A lone aromatic residue, a phenylalanine, lies among the aliphatic side chains and polar loops of this site on the target, a PilZ domain protein from Aneurinibacillus. The binder is a helical minibinder of 71 residues. All structures and outcomes here are model predictions, untested by experiment.

Target sequence: MQYKRQEGFRLAFPDGLAGTFRILRLEEKNVNSREGDALIHDISPKGAKFSTALDLPLYRGELEVSLHFTLYHEPFDIRGILKWQQEKMGRQVYGMTFLADSYRESELLSELKEYHKEHRQGDK

Starting binder: DEREVLARLDRHFRREAERRGDEALYRRFQRYREEAAEAYLAGRRRGESAEDILIILILRLSLDGFAAVLQ

The predicted pose of the binder on its target:
């Protein structure tokens, strides 16, 4: 196994990146919810932190969600598992780890780097 | 039974709407009350427990993008 474990690029969004999420599964039970609003606080090649008003029952078991967002060109719809939850100011902040079979990590990394470059160059 | 599950859903969404400051959430639940009853009955016909149906209905009905709601 070659060096695929290098720490990935992490892009923070100080004002948040608007996106949506769906609840796909709780343990073995399909949920397949409607979309909810998500405010994305950071994205790395392997996961994301986002917030929403909804208090999800992580204590009941494994929650799989899909996260939908557009950075620069391509929309992303990536499945992941919620790993932790924190209440802040009446909202719920979630950390999620992406499921490797639901996206292409290299495409995400490329878009993150392009977004970062564009916002540094396009600033004003 | 069906009435008890719907009463529990009503209490849940009333409390959640107050906590979130989102009265539209509760009105959305009220508008979809018949769909919730139908989903409950369908789940019971599949042999699902009332508790499992309740948690799934809560998760499904809690998200609607918070976009336009009926007045």
């Amino acid at each position: 196994m070659q060096y695929k474990r290098q720490e990935g690029f992490r892009l923070a969004f100080p004002d948040g990146l608007a996106g949506t999420f769906r609840i796909l599964r709780l343990e073995e039970k399909n949920v397949n919810s409607r979309e909810g609003d998500a405010l994305i606080h950071d994205i790395s090649p392997k996961g994301a932190k986002f917030s929403t008003a909804l208090d999800l029952p992580l204590y009941r078991g494994e929650l799989e969600v899909s996260l939908h967002f557009t950075l620069y060109h391509e929309p992303f719809d990536i499945r992941g598992i919620l790993k932790w939850q924190q209440e802040k100011m009446g909202r719920q902040v979630y950390g999620m780890t992406f499921l490797a079979d639901s996206y292409r990590e290299s495409e995400l990394l490329s878009e993150l780097k392009e977004y970062h470059k564009e916002h540094r160059q396009g600033d004003k | 039974d069906e009435r008890e599950v719907l009463a529990r859903l009503d209490r849940h969404f009333r409390r959640e709407a107050e906590r979130r400051g989102d009265e539209a959430l509760y009105r959305r639940f009220q508008r979809y009350r018949e769909e919730a009853a139908e989903a409950y009955l369908a789940g019971r016909r599949r042999g699902e427990s009332a508790e499992d149906i309740l948690i799934i209905l809560i998760l499904r009905l809690s998200l609607d993008g918070f976009a336009a709601v009926l007045q």

In the starting model, the binder's third helix and the loop after it lie against target Phe21, Ile23, Leu26, Val31, Leu54 and Pro57. Each trial is made from the running best and compared with it.

What does R19L do in the binder's first helix?

Result: Predicted affinity is about unchanged, and the swap is not kept. Leucine loses the arginine's hydrogen bond to the backbone of target Ala53, while a new salt bridge between binder Asp52 and target Arg60 may compensate.

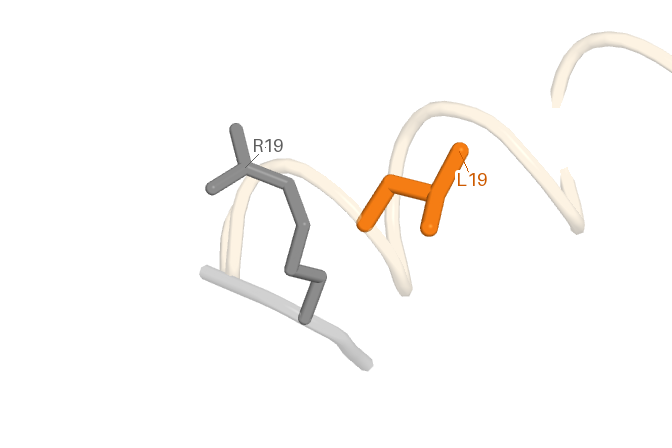
R19L with the old binder laid onto the new pose, old side chain gray and new orange; target residues, blue in close-ups, are too distant to appear. Here and below, any dashes link polar atoms that lie close in one sampled model; the description keeps to bonds found in a majority of the models.

How does L59H fare in the third helix?

Result: It scores below the running best. Leu59 touches target Ile23, Leu26, Val31 and Pro57, a greasy patch that probably suits a polar ring poorly. The variant cannot be placed reliably on the target.

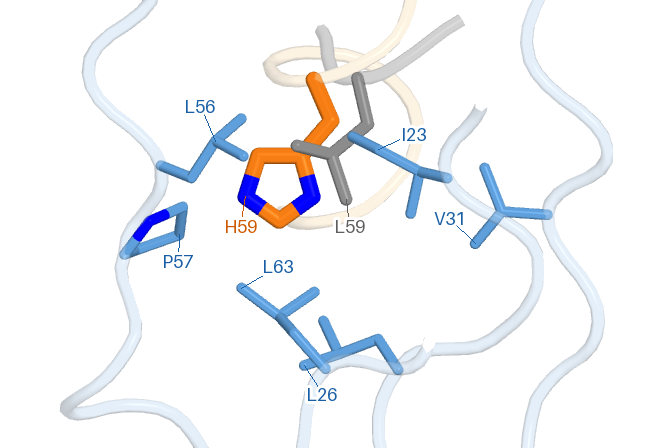
L59H among target Ile23, Leu26, Val31 and Pro57.

Does reversing a first-helix charge with E16K matter?

Result: The two designs score about level, so the start stays. Neither side chain holds a target contact, though binder Asp64 gains a backbone hydrogen bond to target Arg34.

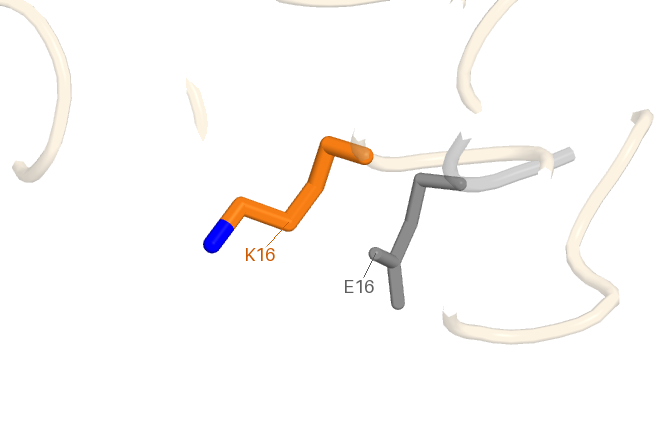
E16K, with the old binder laid onto the new pose.

What comes of adding three rings with E16Y/I55H/R60Y?

Result: This is a poorer predicted binder, and its pose is uncertain. Binder Glu16 has no steady partner, but Ile55 rests against target Arg60, and the binder's own Arg60 touches target Val31 and hydrogen-bonds to its backbone. Rings may fit these places badly, though no single swap can be blamed.

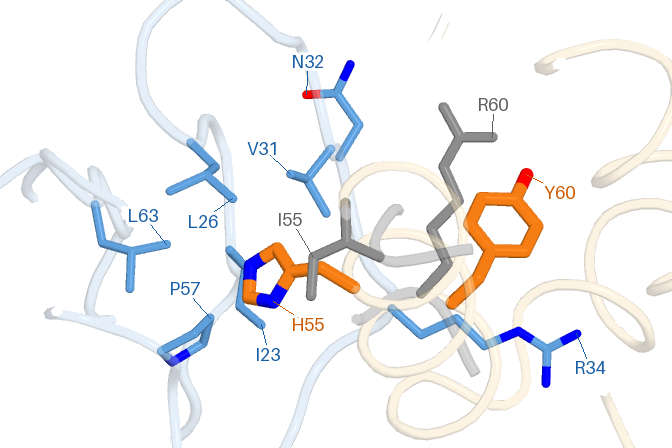
R60Y and I55H laid onto the earlier pose, near target Leu26, Val31 and Pro57.

What about D64G, in the loop after the third helix?

Result: Predicted affinity increases, and this becomes the running best. A salt bridge to target Arg34 dwindles to a glancing contact, while binder Ile55 gains packing against target Leu26. Glycine's flexible backbone may let the binder settle in a way worth more than an exposed charge pair.

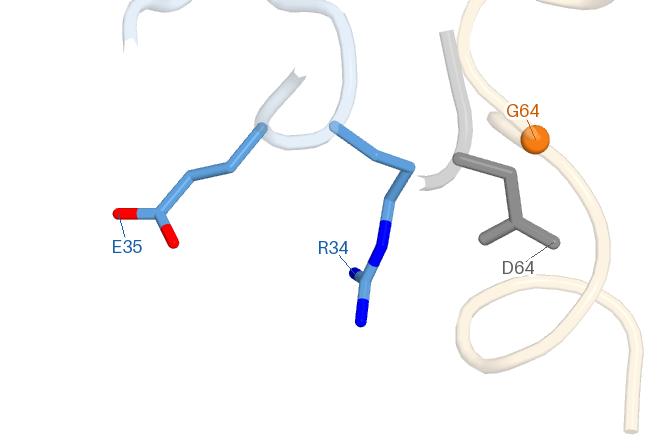
D64G beside target Arg34 and Glu35.

How does the design respond to L59Y/R60Q/A68R?

Result: The trio is predicted to weaken binding, and no dependable pose emerges. Before the swaps, binder Leu59 and Arg60 both meet target Val31, and loop residue Ala68 grazes target Arg34. Tyrosine may be too bulky for the leucine's place, but this trial does not isolate it.

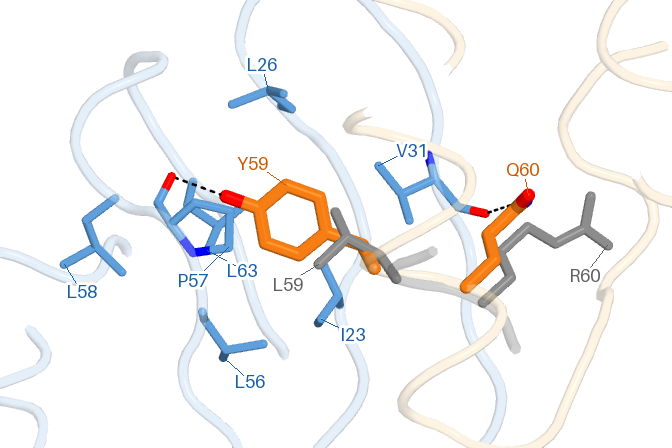
L59Y and R60Q near target Ile23, Leu26, Val31 and Pro57.

What happens with I56S in the third helix?

Result: It scores far below the running best. Ile56 lies against target Val31, and with serine the binding position becomes uncertain. A small polar side chain probably cannot supply the same hydrophobic cover.

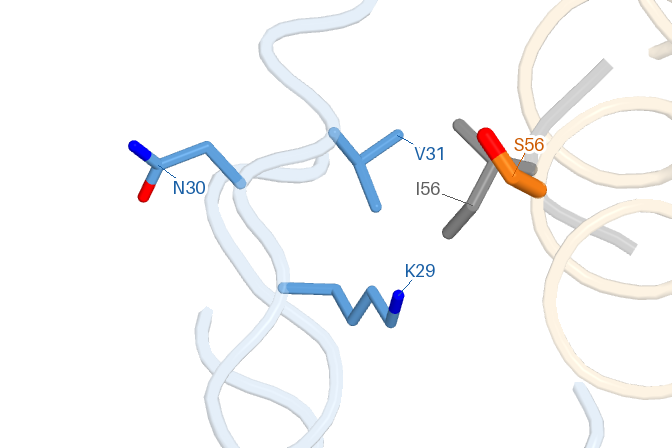
I56S beside target Lys29, Asn30 and Val31.

And D52Q/L59F, on the same helix?

Result: Predicted affinity decreases sharply, with no trustworthy pose. Glutamine removes the charge of Asp52, which touches target Lys29 and pairs with target Arg60. Phenylalanine stays hydrophobic but may crowd target Ile23, Val31 and Pro57. Either swap, or both, could be responsible.

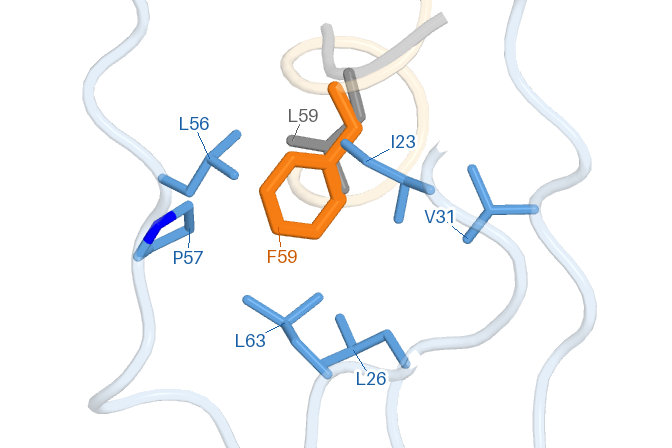
L59F among target Ile23, Leu26, Val31 and Pro57.

What does R60F do on its own?

Result: The variant is inferior by the score and has no well-defined placement. The binder's arginine leans on target Val31, beside a polar loop. A rigid ring with no hydrogen-bonding groups may suit that border less well.

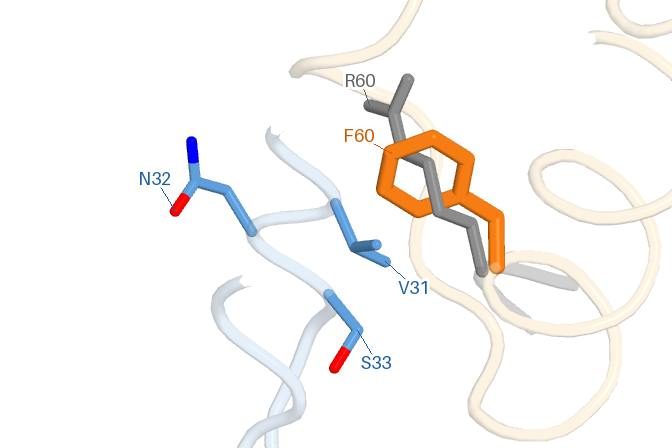
R60F beside target Val31, Asn32 and Ser33.

How does L59K compare?

Result: It is a far poorer predicted binder, and the model cannot settle where it sits. Taking the leucine's place against target Ile23, Val31 and Pro57 would probably mean burying an unpaired charge.

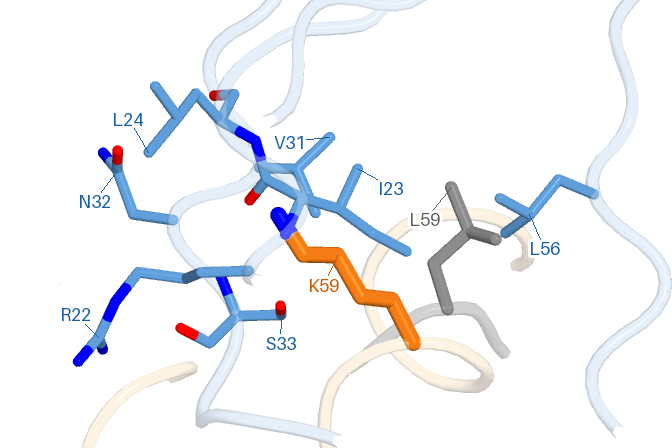
L59K laid onto the earlier pose, near target Ile23, Val31 and Leu56.

What follows from two charge reversals, E18R/R60E?

Result: The pair is predicted to strengthen binding and is carried forward. Position 18, in the first helix, has no steady contact either way. Binder Glu60 still touches target Val31 and now also meets Asn32, hydrogen-bonding to its backbone. Binder Leu63 gains target Gly36 and binder Gly65 makes a backbone hydrogen bond to target Arg34, although binder Ile56 leaves Val31. Closer engagement of this target loop plausibly explains the gain.

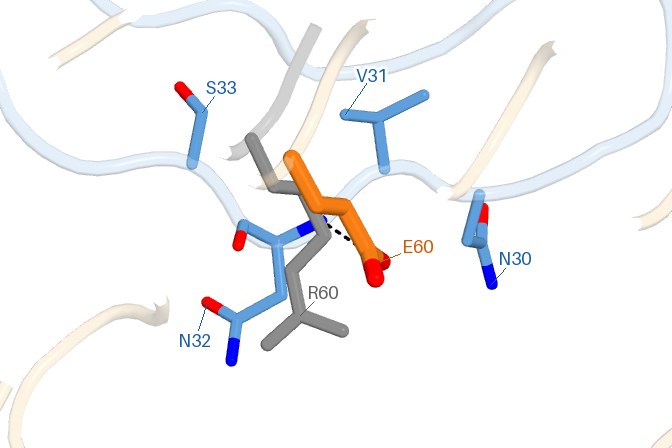
R60E beside target Asn30, Val31, Asn32 and Ser33.

What is the effect of Y32D/G43A in the second helix?

Result: The design scores above the running best and replaces it. The tyrosine's hydrogen bond to target Arg34 disappears and neither new residue holds a contact, so the contacts do not explain the gain. Aspartate might attract that arginine from a distance, or alanine might steady the helix.

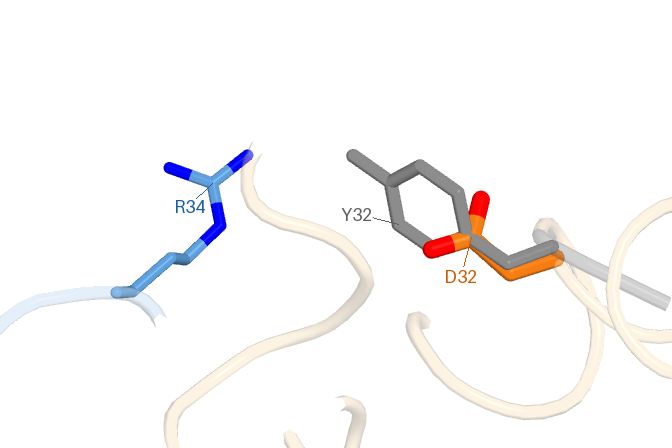
Y32D with target Arg34.

Where does E51S, in the third helix, leave the design?

Result: It is far inferior by the score, with an unreliable pose. Glu51 only brushes target Arg60, which hardly accounts for so large a drop. Longer-range charge attraction or helix stability may be involved.

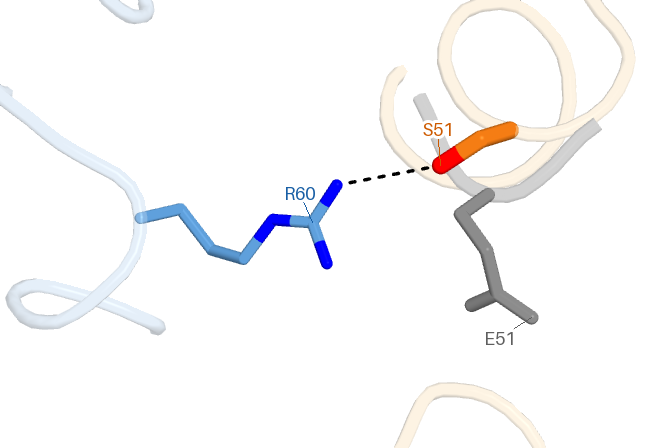
E51S with target Arg60.

How does the second helix take R31A/E38R/L41R?

Result: This is a better predicted binder, and all three swaps are kept. None of these positions steadily touches the target before or after. The one new contact puts binder Arg28 near the like-charged target Arg34, leaving the improvement unexplained.

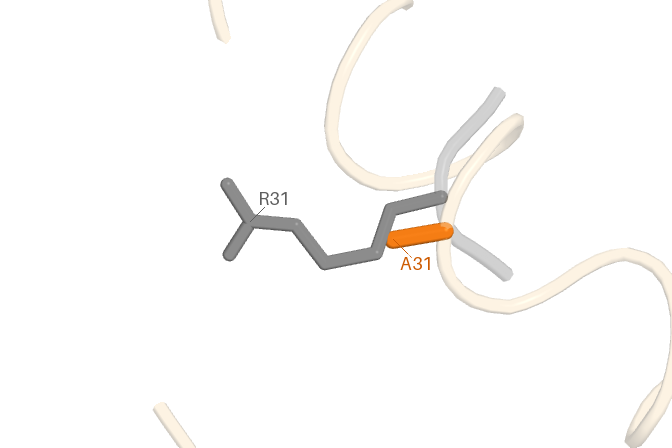
R31A, with no target residue close enough to draw.

What does R19E/R20W/L63V bring?

Result: Predicted affinity decreases steeply, and the complex becomes uncertain. In the running best, Arg19 bonds to the backbone of target Ala53, and Arg20 skims target Ala53 and Leu54. Binder Leu63 reaches from its loop to target Phe21, Ile23, Arg34, Glu35, Gly36 and Leu54. Valine may be too short to fill that space, though the other swaps could contribute.

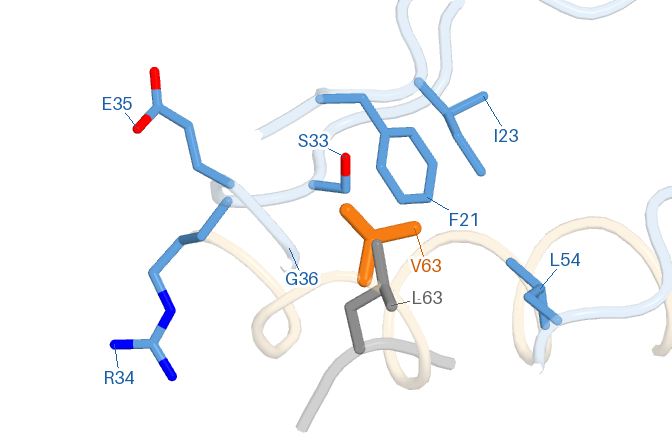
L63V among target Phe21, Ile23, Arg34, Gly36 and Leu54.

What happens with L61G/G64D, around the end of the third helix?

Result: The pair scores far below the running best. Position 64 keeps its backbone hydrogen bond to target Arg34, but binder Leu63 loses target Arg34 and Glu35, and binder Ile55 loses target Pro57. This agrees with the earlier preference for Gly64. Glycine at 61, which has no steady target contact, may also loosen the helix.

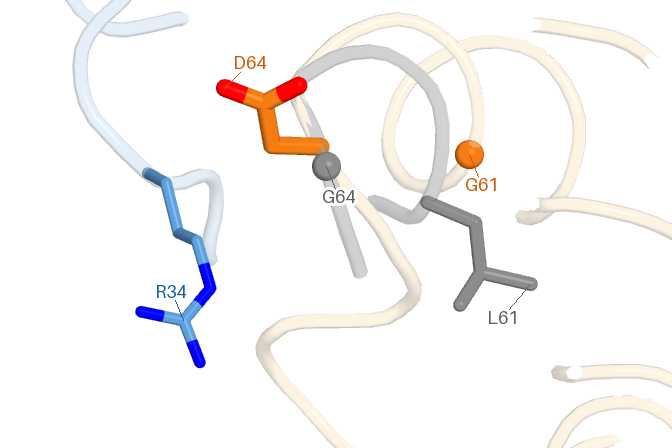
G64D and L61G with target Arg34.

Does E60Q, an acid turned into its amide, make a difference?

Result: It is predicted to weaken binding greatly. Glutamine still touches target Val31, but the hydrogen bond moves from the backbone of target Asn32 to that of Val31, and binder Leu63 loses target Arg34 and Glu35. Since the side chains are nearly the same size, the carboxylate's charge or its strength as a hydrogen-bond acceptor probably matters.

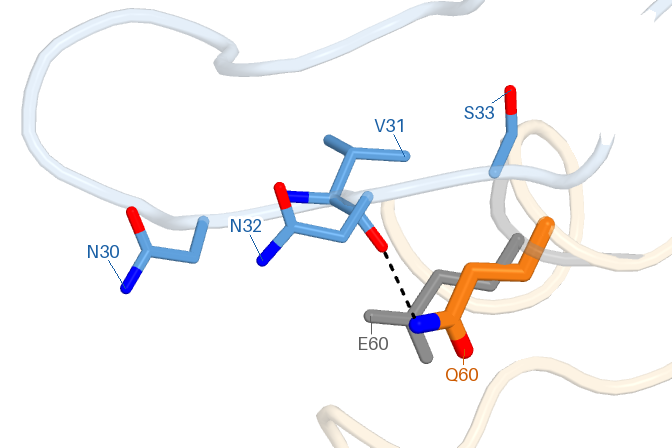
E60Q beside target Asn30, Val31, Asn32 and Ser33.

How does E60L/Q71I fare?

Result: It is a much poorer predicted binder. Leucine rests on target Val31 and Ser33 but lacks the hydrogen bond to Asn32. Binder Arg19 also loses its bond to target Ala53, and binder Glu48 its salt bridge to target Lys29. Terminal position 71 holds no contact either way, making E60L the likelier cause.

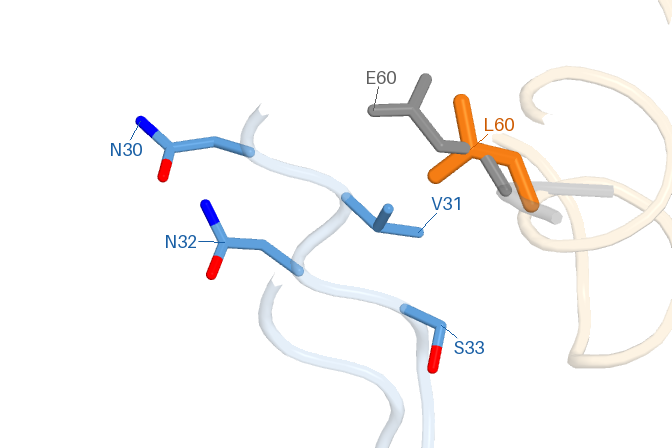
E60L beside target Asn30, Val31, Asn32 and Ser33.

The overall best design carries E18R/R31A/Y32D/E38R/L41R/G43A/R60E/D64G. It is far superior to the start by the score, and its interface is predicted with confidence.

Final binder: DEREVLARLDRHFRREARRRGDEALYRRFQADREEAARAYRAARRRGESAEDILIILILELSLGGFAAVLQ

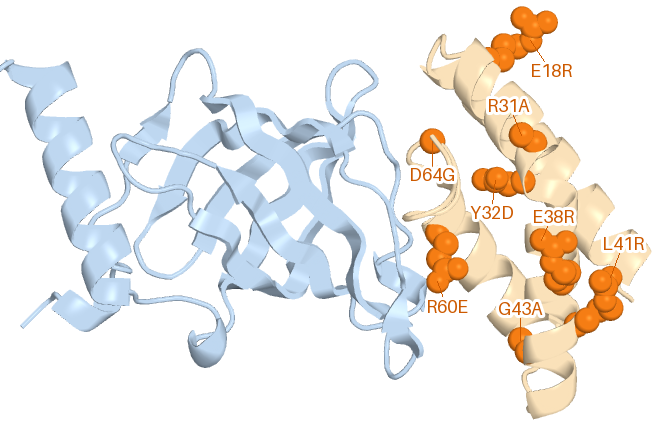
The final complex, target pale blue and binder pale orange, with side chains that differ from the start as orange spheres.

What does this target want from a binder?

The predictions favor an aliphatic core. Binder Ile55, Ile56 and Leu59 cover target Ile23, Leu26, Val31 and Pro57, while binder Leu63 nestles among target Phe21, Ile23 and Leu54. Along the target loop, they favor glutamate at binder position 60, bonded to the Asn32 backbone, and glycine at 64, beside Arg34. At the rim, binder Arg19 and Glu48 meet target Ala53 and Lys29, although Arg19 appears dispensable in the starting design.

The predictions disfavor histidine or lysine at binder position 59, serine at 51 or 56, and glutamine or phenylalanine at 60. Larger rings at 59, leucine at 60 and valine at 63 also look unfavorable, but appear only alongside other swaps. Side-chain bonds to target Arg34 seem expendable compared with the hydrophobic fit and the backbone hydrogen bonds along that loop.